Scientist: The target is a thioredoxin from Alphaproteobacteria, and the binder is a nanobody.

Target sequence: MRNSDLPVIVDFWAAWCGPCRAMAPIFEQAARSLEPKARFIKVDVDANPDIASEYGVQGIPALLAFKNGNVVARQAGVTDLGTLRGWAERFST

Starting nanobody: QVQLVESGGGLVQAGGSLRLSCAASGSISSIKRMGWYRQAPGKQRELVAAILRSGIIAYADSVKGRFTLSRDNAKNTVYLQMNSLKPEDTAVYYCNVADGIEYWGQGTQVTVSS

Predicted complex (target, then binder):
Amino acid sequence: MRNSDLPVIVDFWAAWCGPCRAMAPIFEQAARSLEPKARFIKVDVDANPDIASEYGVQGIPALLAFKNGNVVARQAGVTDLGTLRGWAERFST
Amino acid sequence: QVQLVESGGGLVQAGGSLRLSCAASGSISSIKRMGWYRQAPGKQRELVAAILRSGIIAYADSVKGRFTLSRDNAKNTVYLQMNSLKPEDTAVYYCNVADGIEYWGQGTQVTVSS
């Protein structure tokens, strides 16, 4: 866990997941638009099953926002840019 | 070598429900993912729902909230509970199992009449 003011927004995904592929360009656009307000990270749940389990991810795509190591928001399914912008702005202090 | 036995398809009125079943046998200890795809006439095969060994599930957006995928680990069987069926859900539904190689069931027809 880092002592950072920036929220971290995480996209939990897998290659075989059709909706995750639909989410990918939205997430990428959010990253381009909202840095440096938030850090954007993708986690492949096939490669990182322990990380997904640690944060209670039960379905994908899952979008989670972290602040100071704690989950402060989550959304199941494809998540629009407006929602990600709201998280970045809300949690960027 | 993985063998798949599918069941549960059929004809149902719009708004109705069906439950599909797919039991896997054979070299099943290496299975990483089980689920369902579907293919309507003139369309490409698309993911409906799948579950990883870890328990993580993905659903197609068009079925989320209406279909529920569940797994019985003791029987190596996945079930797709399909509620609030619509004519656009009409398709051949294929069980799919992955263990580095993909295995496909023979398909079961689901037809939703209006």

Which site are we looking at?

Colleague: A patch made mostly of loops, including target W16, C17, V45, D46 and the stretch from V57 to I60, with G18, P19 and A52 in helices. Numbering runs sequentially along each chain, without an antibody scheme. The structures and the effects at the interface are all computed, not measured. Each mutant is compared with the parent, meaning the best design so far, and the starting nanobody has no reliably predicted position on the target.

Scientist: What does A50->E + I57->F do in the binder's CDR2?

Colleague: The predicted effect is negative. It adds an acid and an aromatic ring, but neither parent nor mutant docks convincingly, so contacts cannot explain the result.

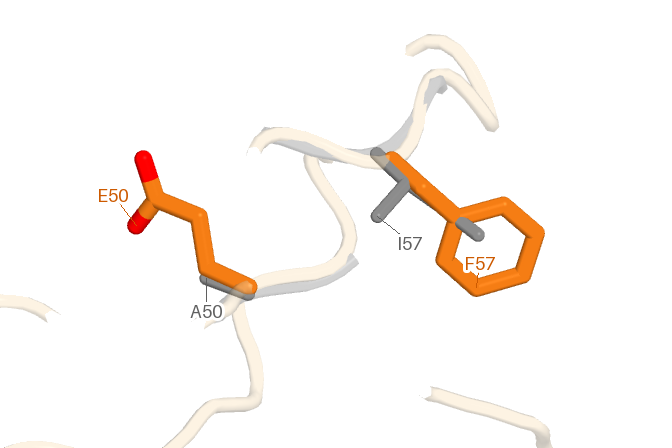
A50->E + I57->F, with the old binder laid onto the new pose; old side chains are gray, new ones orange and target residues blue, though none is close enough here. The close-ups each come from a single predicted structure, whose polar contacts are dashed; the text counts only contacts that most of the models share.

Scientist: And Y59->G, also in CDR2?

Colleague: The predicted effect is neutral, so the parent stays. With or without the ring, the binder's placement is uncertain.

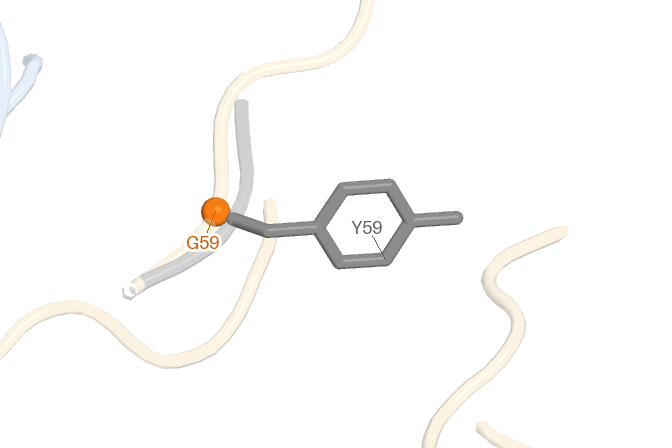
Y59->G, with no target residue near enough to draw.

Scientist: What about R33->N + L52->Y, spanning CDR1 and CDR2?

Colleague: That comes out negative. A charge goes and a bulky ring arrives, but there is still no dependable pose to interpret.

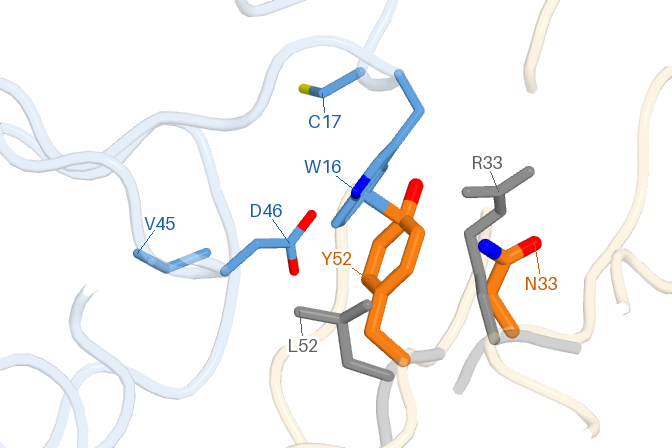
R33->N + L52->Y, with target W16, C17, V45 and D46.

Scientist: How does R33->S + A50->L fare?

Colleague: The prediction is negative here too. Shrinking one side chain and enlarging the other leaves the docking unresolved, and the cause is unclear.

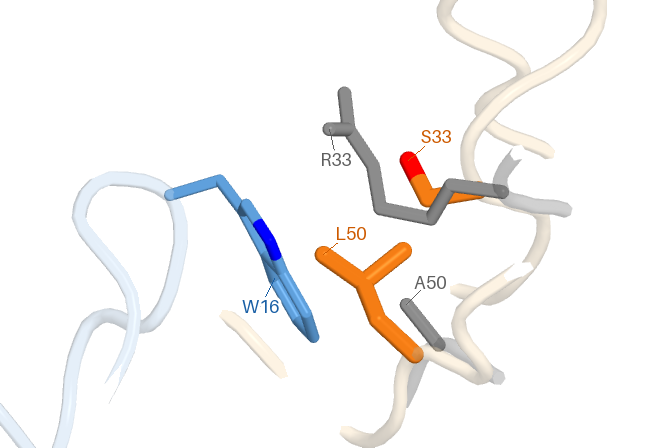
R33->S + A50->L, with target W16.

Scientist: What happens with D99->E in CDR3?

Colleague: Essentially no change is predicted, and the parent stays. The acid grows by one carbon, and the pose remains unsettled.

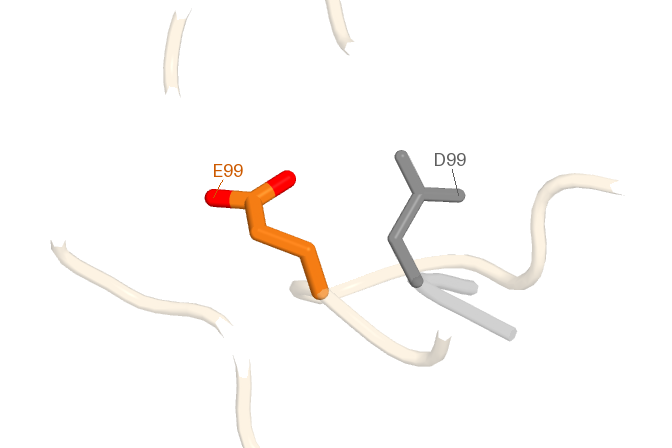
D99->E, with no target residue within drawing range.

Scientist: And L52->I by itself?

Colleague: Its predicted effect is positive, and this mutant becomes the parent. A credible pose appears, with binder I52 resting against target W16. Isoleucine is the same size as leucine but branches nearer the backbone, which may fit the broad tryptophan ring better.

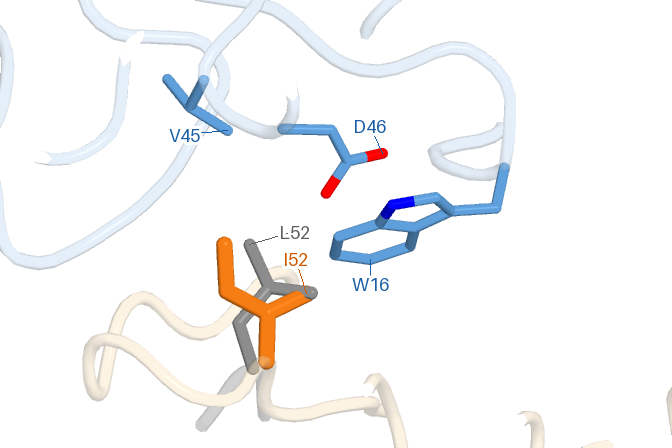
L52->I, with target W16, V45 and D46.

Scientist: From there, what does K32->Y + I57->R do?

Colleague: The pair has a positive predicted effect, and both replacements carry forward. Binder K32 has no consistent partner, whereas Y32 lies against target D46 and hydrogen-bonds to it. Binder position 57 makes backbone-to-backbone hydrogen bonds with target Q58 and I60 with either side chain. The new tyrosine contact is a plausible source of the gain, but no mutant isolates it.

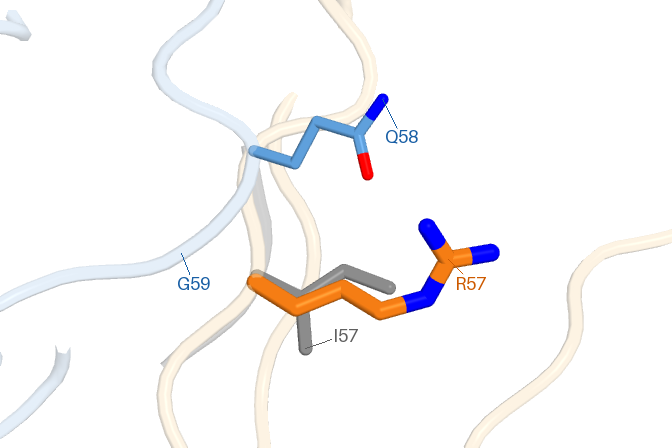
I57->R, with target Q58 and G59.

Scientist: How about R57->L + Y59->G?

Colleague: Strongly negative, by the prediction. In the parent, R57 supplies those backbone bonds and Y59 just grazes target P19; the mutant can no longer be placed reliably. Leucine can make the same backbone bonds, so lost charge or added flexibility from glycine may matter, though the two cannot be separated.

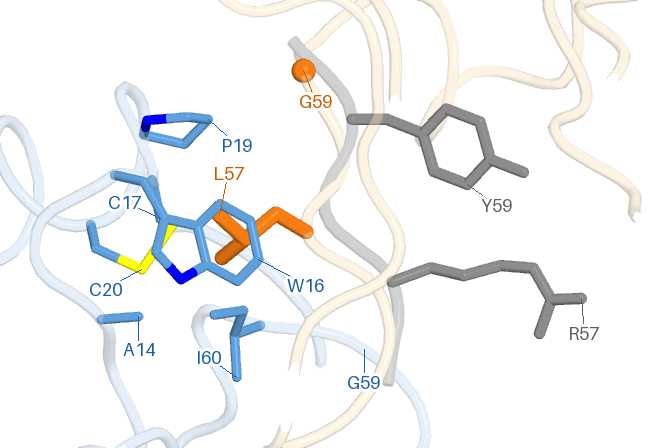
R57->L + Y59->G laid onto the parent's pose, with target A14, W16, C17, P19, C20, G59 and I60.

Scientist: What comes of I56->T + Y59->S?

Colleague: A negative predicted effect. Binder I56 nestles among target V45, V57, Q58, G59 and I60, while T56 keeps only I60. Binder S59 brushes target P19 as lightly as the tyrosine does. Threonine is probably too small and polar for this largely hydrophobic patch, although the serine may contribute.

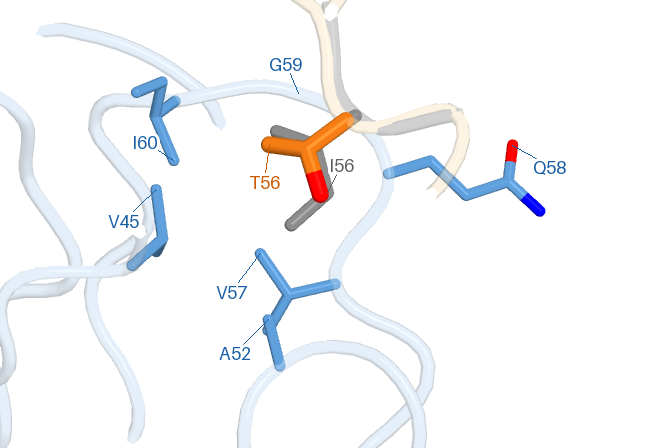
I56->T, with target V45, A52, V57, Q58, G59 and I60.

Scientist: And G55->Y?

Colleague: The predicted effect is large and negative. Binder G55 only skims target Q58, yet with tyrosine the pose becomes uncertain. Perhaps there is no room for a ring, or the loop needs a backbone shape that glycine adopts easily.

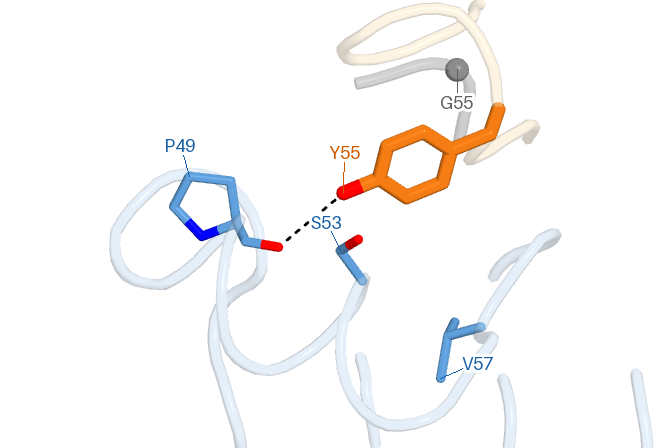
G55->Y, with target P49, S53 and V57.

Scientist: What does G55->S + Y59->L give?

Colleague: Another strongly negative prediction. The parent's faint contacts with target Q58 and P19 give way to an unresolved pose. That fits a need for glycine at binder position 55, since serine is small, but the leucine could also be responsible.

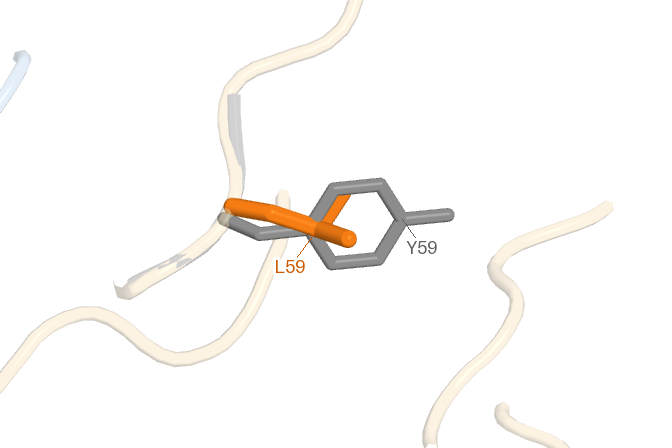
Y59->L, with no target residue close enough to show.

Scientist: How does R53->S + R57->Y compare with the parent?

Colleague: It is positive in the prediction and becomes the new parent. Binder position 53 has no lasting target contact either way. Y57 keeps the backbone bonds to target Q58 and I60 and now also presses against Q58 and G59, contacts that binder I56 gives up. A flat ring may cover the exposed backbone around a glycine well, though removing the charge at 53 could help too.

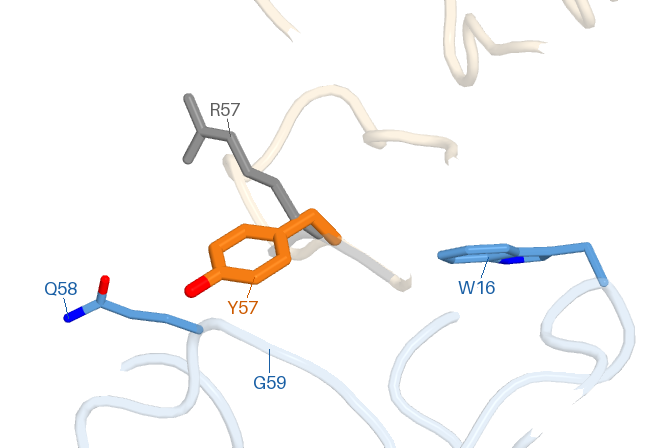
R57->Y, with target W16, Q58 and G59.

Scientist: What about Y57->R + E102->H?

Colleague: The predicted effect is sharply negative. Binder R57 retains the backbone bonds, but the packing against target Q58 and G59 passes back to I56. Binder position 102, in CDR3, makes no regular contact before or after. Losing the ring is a likely cause, but an indirect effect of the histidine remains possible.

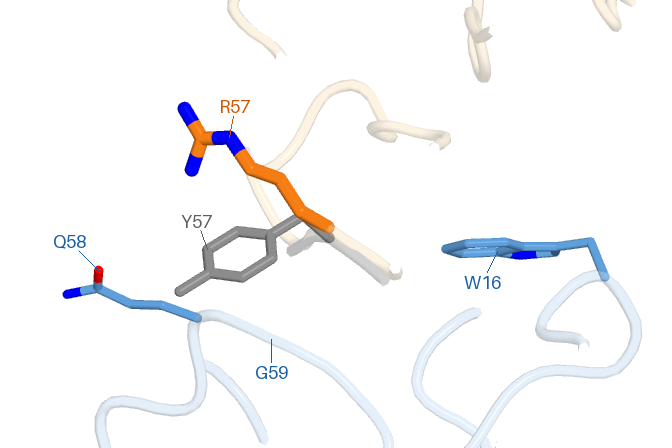
Y57->R, with target W16, Q58 and G59.

Scientist: And A50->L + Y57->R?

Colleague: This mutant also has a large negative predicted effect. Binder position 50 touches target W16 as either alanine or leucine, and R57 again cedes its packing to I56. Two large losses sharing Y57->R suggest the tyrosine matters, though each includes another replacement.

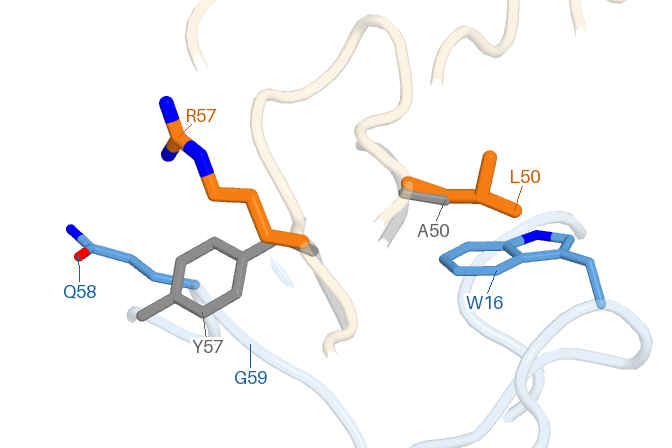
A50->L + Y57->R, with target W16, Q58 and G59.

Scientist: What happens with R33->N + I52->P?

Colleague: The prediction is strongly negative. Binder R33 and I52 both lean on target W16 in the parent, and the mutant has no trustworthy pose. Asparagine may be too short to reach the ring, and proline may distort CDR2; either could account for it.

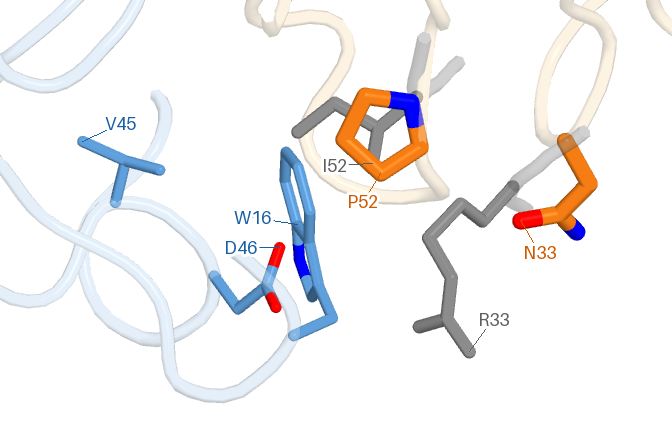
R33->N + I52->P, with target W16, V45 and D46.

Scientist: How does A50->I fare?

Colleague: Its predicted effect is negative. Both side chains meet target W16, so the contacts alone do not explain it. Crowding is a reasonable inference, since every mutant with a larger residue at binder position 50 does worse, although only this one tests the position alone.

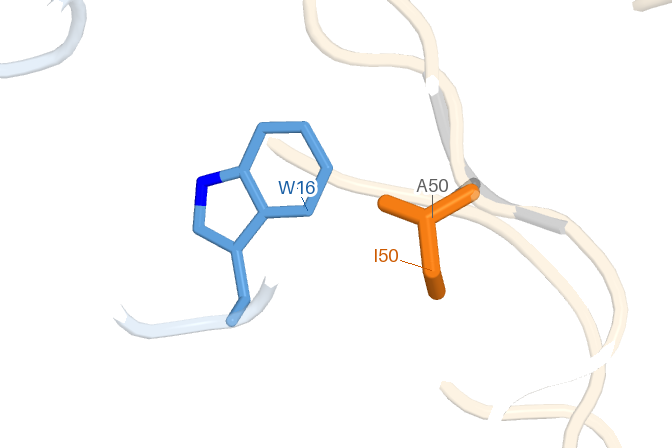
A50->I, with target W16.

Scientist: Which design is best overall?

Colleague: The one carrying K32->Y + L52->I + R53->S + I57->Y relative to the start. The combined predicted effect is strongly positive, and its interface is modelled with confidence.

Its sequence: QVQLVESGGGLVQAGGSLRLSCAASGSISSIYRMGWYRQAPGKQRELVAAIISSGIYAYADSVKGRFTLSRDNAKNTVYLQMNSLKPEDTAVYYCNVADGIEYWGQGTQVTVSS

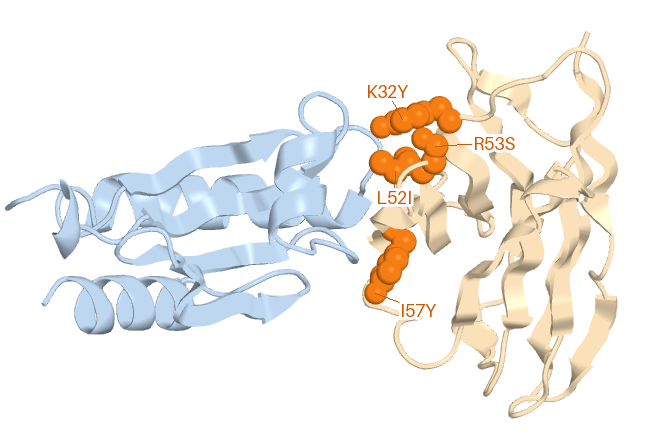
The whole final complex, with the target pale blue, the binder pale orange and side chains that differ from the start as orange spheres.

Scientist: So what does this target want from a binder?

Colleague: The predictions favor a close fit around target W16, supplied by binder R33, A50, I52 and A58. Single replacements support a small alanine at 50 and isoleucine over leucine at 52. Next to that cluster, binder A58 and framework L47 contact target C17.

They also favor backbone pairing between binder position 57 and target Q58 and I60, with a tyrosine there covering Q58 and G59. A hydrophobic isoleucine at binder 56 suits target V45 and I60, and a tyrosine at binder 32 offers target D46 a hydrogen bond. These preferences come from paired replacements, so they are less certain, and binder S53 has no demonstrated role of its own.

Within the binder, the predictions argue against adding bulk at 50 or replacing G55. More tentatively, they disfavor a small polar residue at 56, proline at 52, a shorter side chain at 33, returning to arginine at 57, and removing Y59 once a pose is established.